Biochemist: Which surface does this 88-residue minibinder cover? The target is a bacterial AAA ATPase AAA+ lid domain-containing protein.

Target: MAPLRDLELMIQSHYPLIAIDEIFFVDLPTAEDRKEIFAVHLRKRKRDPAAFALDRLAASSDGFTGAEIQQAIISGLYTAFSRSVELSTEILLDELTSTKPLSVTRREEIDALRAWARRRAVMAN

Starting binder: GDEDDFAEDDEDEDEFMRDRFDEMMDLLDDMFEFGSDRYPGNPEFKKLKKYFKQFLPKMNGGPHSMFEMMLDMKAIMRAMMKFMKRSR

The predicted pose of the binder on its target:
Amino acid sequence: MAPLRDLELMIQSHYPLIAIDEIFFVDLPTAEDRKEIFAVHLRKRKRDPAAFALDRLAASSDGFTGAEIQQAIISGLYTAFSRSVELSTEILLDELTSTKPLSVTRREEIDALRAWARRRAVMAN
Amino acid sequence: GDEDDFAEDDEDEDEFMRDRFDEMMDLLDDMFEFGSDRYPGNPEFKKLKKYFKQFLPKMNGGPHSMFEMMLDMKAIMRAMMKFMKRSR
Repeated sequence: MAPLRDLELMIQSHYPLIAIDEIFFVDLPTAEDRKEIFAVHLRKRKRDPAAFALDRLAASSDGFTGAEIQQAIISGLYTAFSRSVELSTEILLDELTSTKPLSVTRREEIDALRAWARRRAVMAN
Repeated sequence: GDEDDFAEDDEDEDEFMRDRFDEMMDLLDDMFEFGSDRYPGNPEFKKLKKYFKQFLPKMNGGPHSMFEMMLDMKAIMRAMMKFMKRSR
């Protein structure tokens, strides 16, 4: 059961954006999913998930895919290495809050395209 | 005495550099494992991976070689981080 669960979470990490056209048909991970995604990837990087405030990490990663969470952990590891400190909840929170997830960035691009299309339709009068 | 103090400082510095080197290798392994899962056919990733693979066999040197290799590892890490953020 645990190996199948870990495989499912790794699949979410690999294929979070299978199609932008499917963003309206594909679930982003829930807060509980994100906690487990953090835990899986922290364990893979030989960190004890119990040393991290997973509730806070999940709350700060709304809209993130599993791959974006994995990338945030790798970026946090790079930051911790650069500062000669251990990876911590606060380093990961800083990374998460400084990153716009693709779900947000794509929404902004779609809204801008919609505004442009509305202006063009008016001008085509 | 005083001469023994210098010898102890040199040993601590060598251990520190080896610990830093090992941390860099672990992080590079993490980055390229992530990249291999996410971007296996990406041409830019393939070039980065080829450069990293060509770098690995040259890691048999002593502490002087280790420092020079760490400079190259930093460049690879930076390039890979920029690629990963660009390719999200």

Structural biologist: A mostly helical face. The target's I74, L77, Y78 and F81 form a hydrophobic strip, with K44, R45, E68 and Q71 offering polar contacts. The binder lays helices 1 and 3 against it. Every structure and change in binding here is computed, not measured.

Biochemist: The best design so far is our template, and substitutions are always in the binder. Loop residue Y39 has no steady target contact. Does Y39F make the binder less sticky?

Structural biologist: No, it is predicted to be about equally sticky. F39 also stays off the target, so the hydroxyl seems dispensable. We keep the starting template.

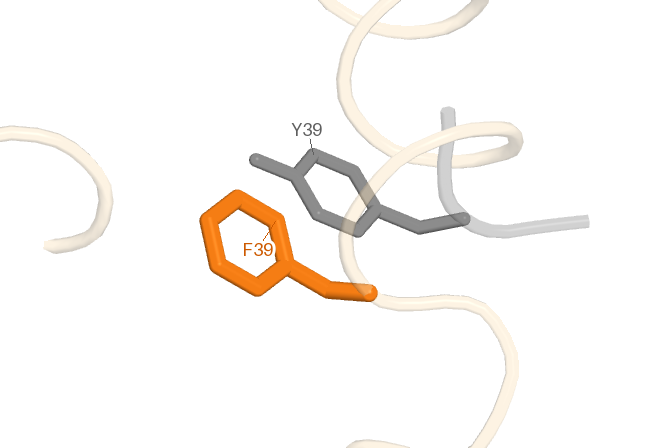
Y39F, with the old side chain gray and the new one orange; target residues, blue in these close-ups, are too distant to appear. Here and below, any dashes link polar atoms that lie close in one sampled model; the text counts only contacts that most of the models share.

Biochemist: E33 in helix 1 forms a salt bridge with the target's K44. Imagine E33Y: how would affinity compare?

Structural biologist: Far lower, by prediction, and the mutant cannot be placed reliably on the target. Tyrosine lacks the negative charge that probably secures this edge. We discard it.

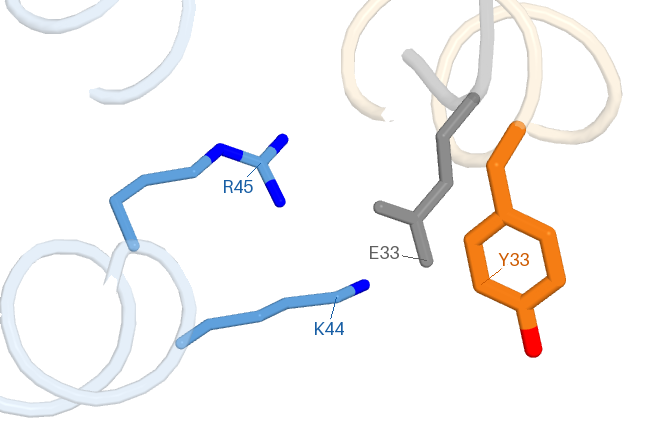
E33Y overlaid on the template's pose, with target K44 and R45.

Biochemist: M81 in helix 3 rests against the target's S75 and Y78. Is M81D a gain, a loss or neutral?

Structural biologist: A large predicted loss, with no dependable binding geometry. Aspartate is probably too short to cover Y78, and its charge is costly to bury. M81 stays.

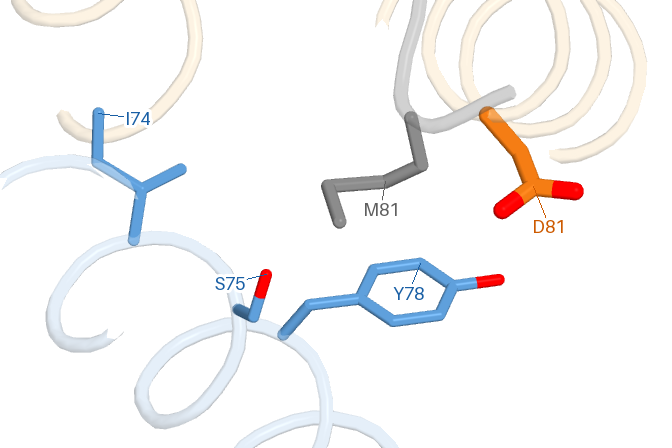
M81D overlaid on the template's pose, with target I74, S75 and Y78.

Biochemist: R38 in helix 1 lies against the target's A67. Claim: R38Q and the template bind about equally. True or false?

Structural biologist: False; the mutant is predicted to bind better and becomes the template. Q38 only grazes A67, so added contact is not the explanation. A neutral side chain may suit this rim better than a bulky positive one.

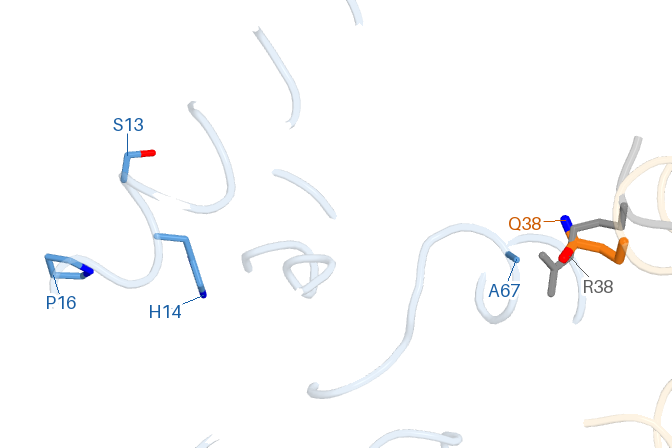
R38Q with target S13, H14, P16 and A67.

Biochemist: Take that Q38, lightly touching A67. Does Q38T make the binder less sticky?

Structural biologist: Yes, far less in the prediction, and its placement becomes uncertain. Neutrality alone is therefore not enough. Threonine branches near the backbone and may unsettle the helix, which arginine and glutamine both suit. Q38 stays.

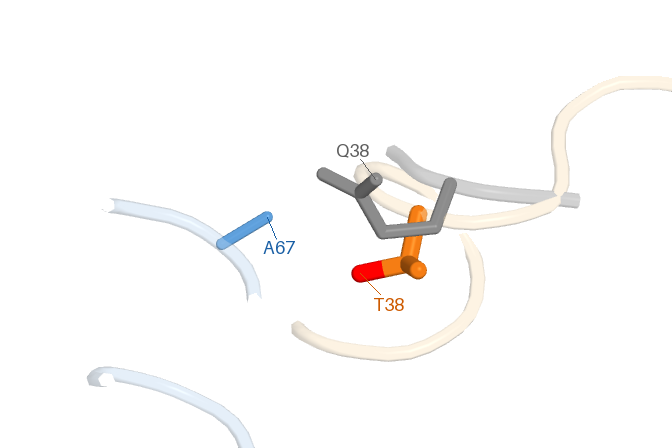
Q38T overlaid on the template's pose, with target A67.

Biochemist: L27 in helix 1 nestles against the target's L77 and Y78, while K85 in helix 3 skims its Q71, S75 and E95. What would L27A with K85Q do to affinity?

Structural biologist: Predicted affinity falls sharply, and no trustworthy complex emerges. Alanine could leave a hydrophobic gap, and glutamine removes a positive charge near E95. I cannot divide the blame, and we keep neither.

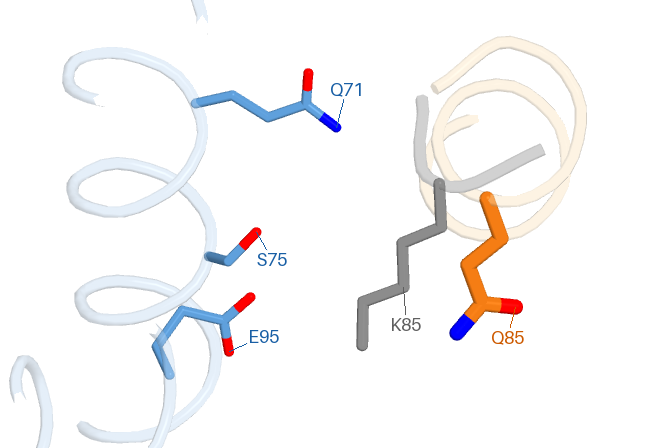
K85Q from the double mutant, overlaid on the template's pose, with target Q71, S75 and E95.

Biochemist: Now L27F alone, at the same contact with L77 and Y78. Gain, loss or neutral?

Structural biologist: A large computed loss, with the binder's position unresolved. Phenylalanine is hydrophobic too, but its rigid ring probably overfills a space that fits leucine. L27 stays.

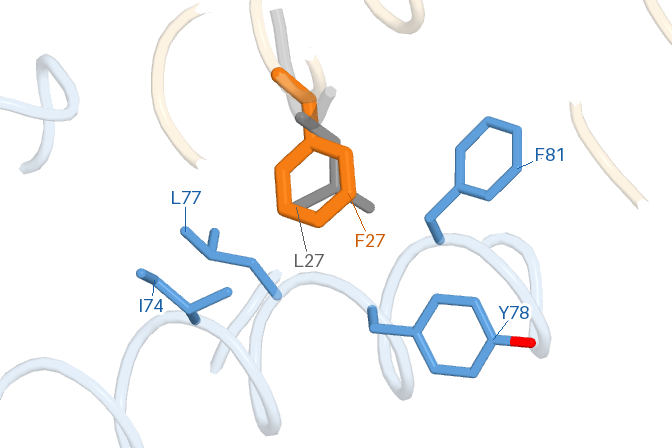
L27F overlaid on the template's pose, with target I74, L77, Y78 and F81.

Biochemist: The binder's R78, in helix 3, just brushes the target's Y78. R78A leaves binding about the same: true or false?

Structural biologist: False; predicted binding improves, and this is the new template. A78 brushes the same tyrosine, so the contacts don't explain it. Alanine may steady the helix while removing a flexible chain that contributed little.

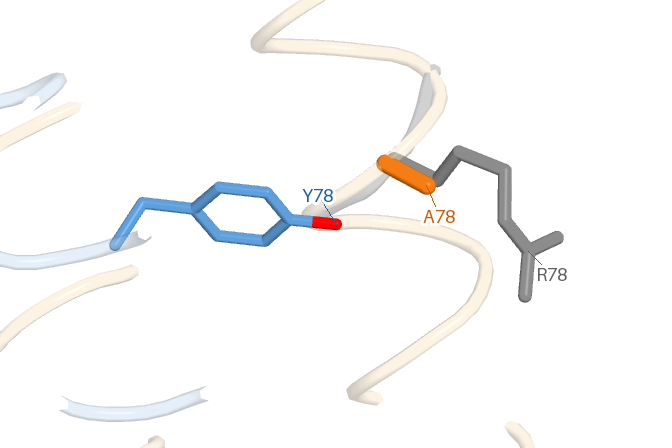
Binder R78A with target Y78.

Biochemist: Back to M81, against the target's S75 and Y78. Is the M81K mutant less sticky?

Structural biologist: Yes, much less by prediction, with no convincing docked arrangement. Lysine has roughly methionine's reach, but its positive tip is probably poorly accommodated here. We keep methionine.

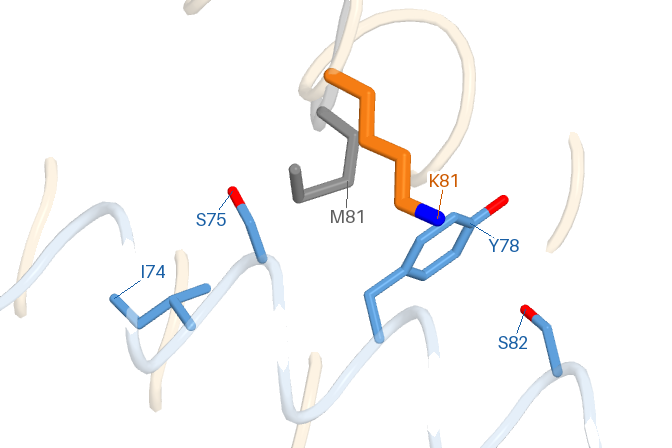
M81K overlaid on the template's pose, with target I74, S75, Y78 and S82.

Biochemist: In helix 1, E23 leans on the target's F81 and D37 has no lasting contact. Suppose we combine E23Q and D37Q. How does affinity compare?

Structural biologist: It is predicted to be higher, and both enter the template. Q23 still leans on F81, and Q37 now grazes the target's Q70. Removing charge beside an aromatic ring may help, as may glutamine's greater helix preference over aspartate, but neither substitution is isolated.

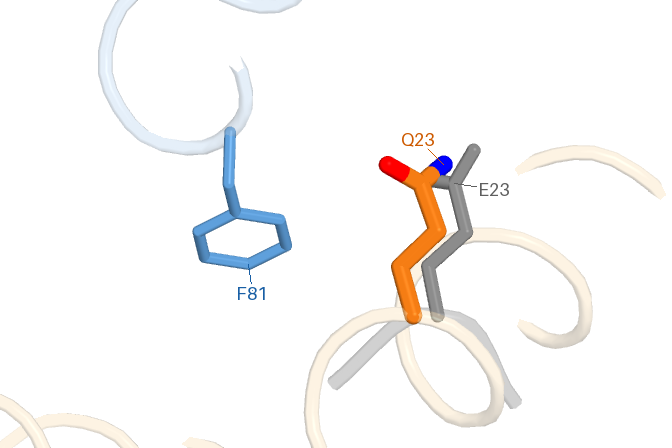
E23Q from the double mutant, with target F81.

Biochemist: M24 in helix 1 also contacts the target's F81, whereas P63 in helix 3 has no steady partner. How would you label M24A plus P63A?

Structural biologist: A predicted gain, and both are carried forward. A24 still meets F81, and the binder's K74 now joins it, while A63 stays off the target. The binder's R20 loses its hydrogen bond to target S84, and its D30 loses contact with target I74. Alanine may let F81 settle closer, or replacing proline may help the helix; either could be responsible.

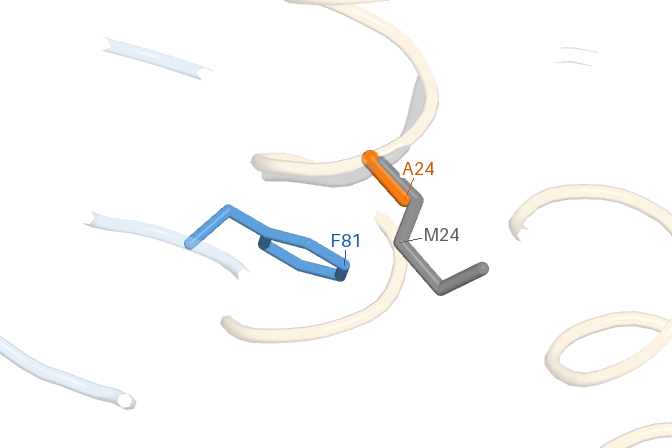
M24A from the double mutant, with target F81.

Biochemist: So K74, in the binder's helix 3, lies against the target's F81. Claim: K74L binds about as well as the template.

Structural biologist: False; it is predicted to bind far worse. L74 still touches F81, so the contacts give no clear reason. Lysine's flexible stem, or its charge near the ring, may offer something branched leucine cannot. K74 stays.

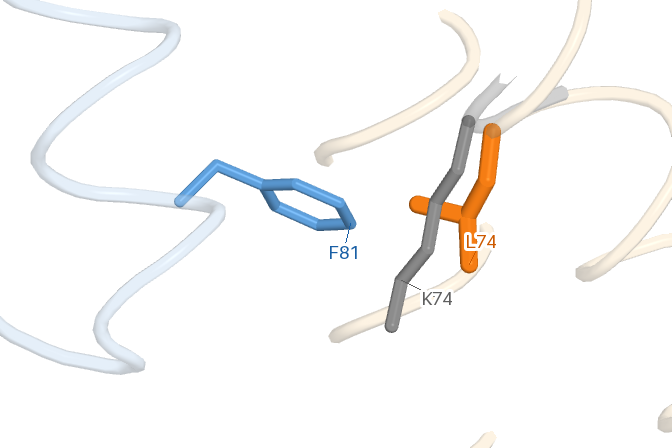
K74L with target F81.

Biochemist: D2, in a loop, makes no steady contact, and M81 still covers the target's S75 and Y78. Do D2I and M81E together reduce stickiness?

Structural biologist: Yes, the predicted drop is large, and the binding mode is left in doubt. One substitution puts charge at the interface and the other probably exposes a hydrophobic group to water. This pair cannot tell us which matters, and we take neither.

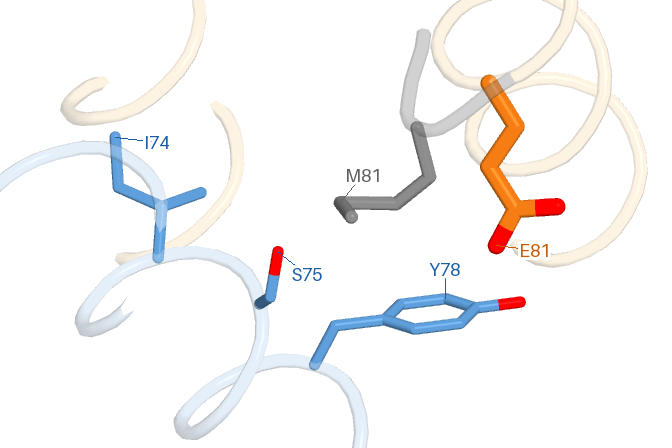
M81E from the double mutant, overlaid on the template's pose, with target I74, S75 and Y78.

Biochemist: Picture a mutant differing only by A24F, where alanine now touches the target's F81. What happens to affinity?

Structural biologist: It is computed to be far lower. F24 touches F81, but the binder's K74 and M77 both lose that ring. The bulky side chain seems to crowd out its neighbours, so A24 stays.

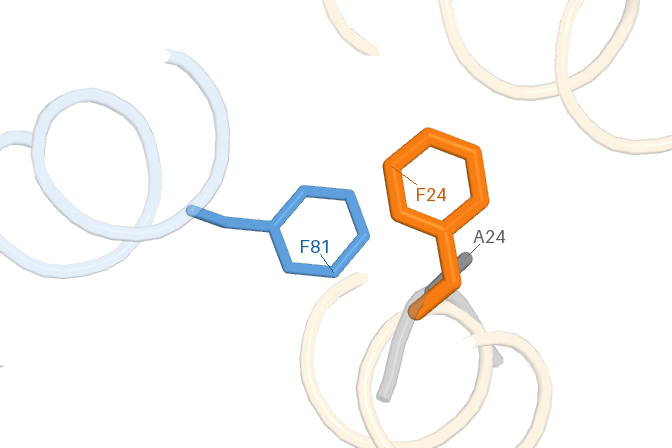
A24F with target F81, the old binder overlaid on the new pose.

Biochemist: Neither D2 nor helix 3's D72 has a steady target contact. Is D2I with D72K a gain, a loss or neutral?

Structural biologist: A predicted loss, so the template stands. Neither new residue engages the target, leaving the contacts uninformative. The binder's own fold or charge balance may suffer.

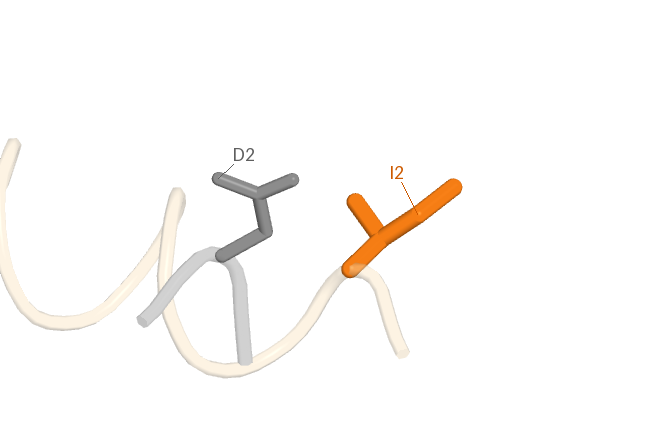
D2I from the double mutant, the old binder overlaid on the new pose, with no target residue close enough to draw.

Biochemist: M25 in helix 1 has no stable target contact, and M81 sits on the target's S75 and Y78. M25V with M81E roughly matches the template: true or false?

Structural biologist: True, predicted binding is about equal, and the template is unchanged. V25 stays off the target, while E81 keeps both contacts and hydrogen-bonds to S75. The binder's R20 regains its bond to target S84 and its D30 touches target I74 again, but its R88 loses the salt bridge to target E68 and the hydrogen bond to the K100 backbone. These changes may cancel. Glutamate, longer than aspartate, can apparently fit here, so M81E alone need not explain the drop seen with D2I.

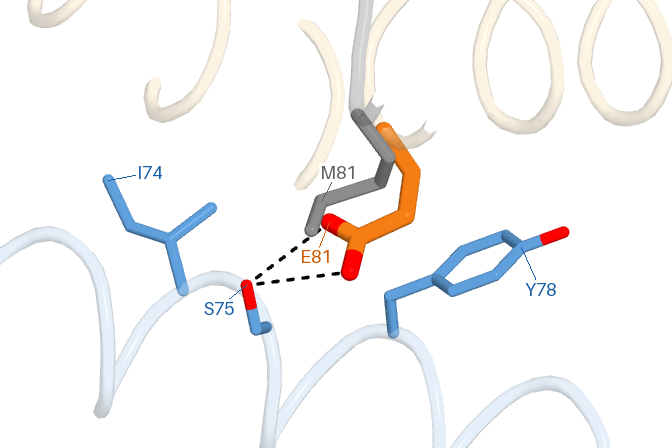
M81E from the mutant also carrying M25V, with target I74, S75 and Y78.

Biochemist: D30 in helix 1 rests against the target's R45 and forms a salt bridge with it. Does D30Y make the binder less sticky?

Structural biologist: Yes, far less in the prediction, which yields no reliable complex. Tyrosine gives up the charge pairing and probably crowds the site. D30 stays.

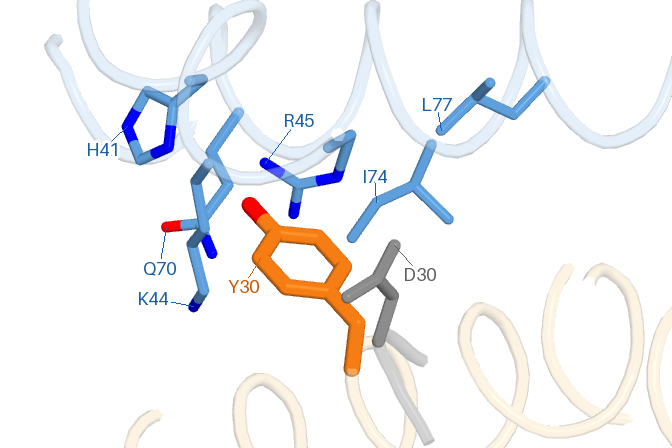
D30Y overlaid on the template's pose, with target H41, K44, R45, Q70, I74 and L77.

Biochemist: Which design is best overall?

Structural biologist: The template carrying E23Q, M24A, D37Q, R38Q, P63A and R78A. It is predicted to bind far better than the start, with a confidently modelled interface.

Final binder: GDEDDFAEDDEDEDEFMRDRFDQAMDLLDDMFEFGSQQYPGNPEFKKLKKYFKQFLPKMNGGAHSMFEMMLDMKAIMAAMMKFMKRSR

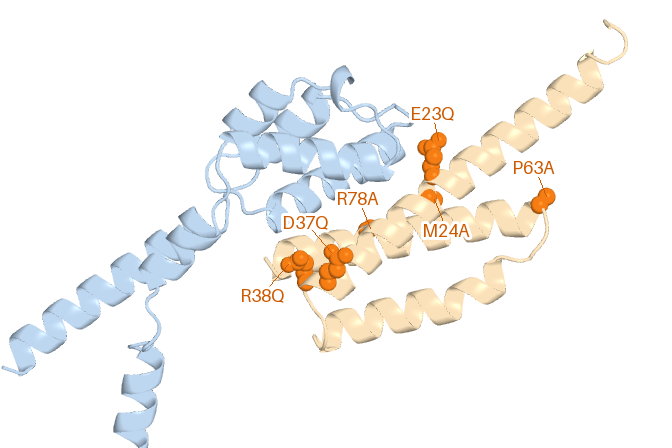
The final complex, target pale blue and binder pale orange, with side chains that differ from the start as orange spheres.

Biochemist: What does this target want from a binder?

Structural biologist: The predictions favor a closely fitted cover for its hydrophobic strip. The binder's L27, M31, M77 and M81 surround target Y78, with L27 also meeting L77, and M31 and F34 covering I74. Target F81 is enclosed by the binder's R20, Q23, A24, K74 and M77, where a small residue at 24 and lysine at 74 are favored.

At the edges, they favor acidic binder residues at 30 and 33, facing target R45 and K44. The binder's R88 pairs with target E68, and its M84 forms a backbone hydrogen bond with target Q71. Glutamine suits binder position 38, and alanine suits 78.

They disfavor aromatic rings at binder positions 24, 27, 30 and 33, threonine at 38, leucine at 74, and aspartate or lysine at 81, where glutamate is tolerated in only one pairing. Overall, they favor compact side chains around a preserved hydrophobic core and intact salt bridges.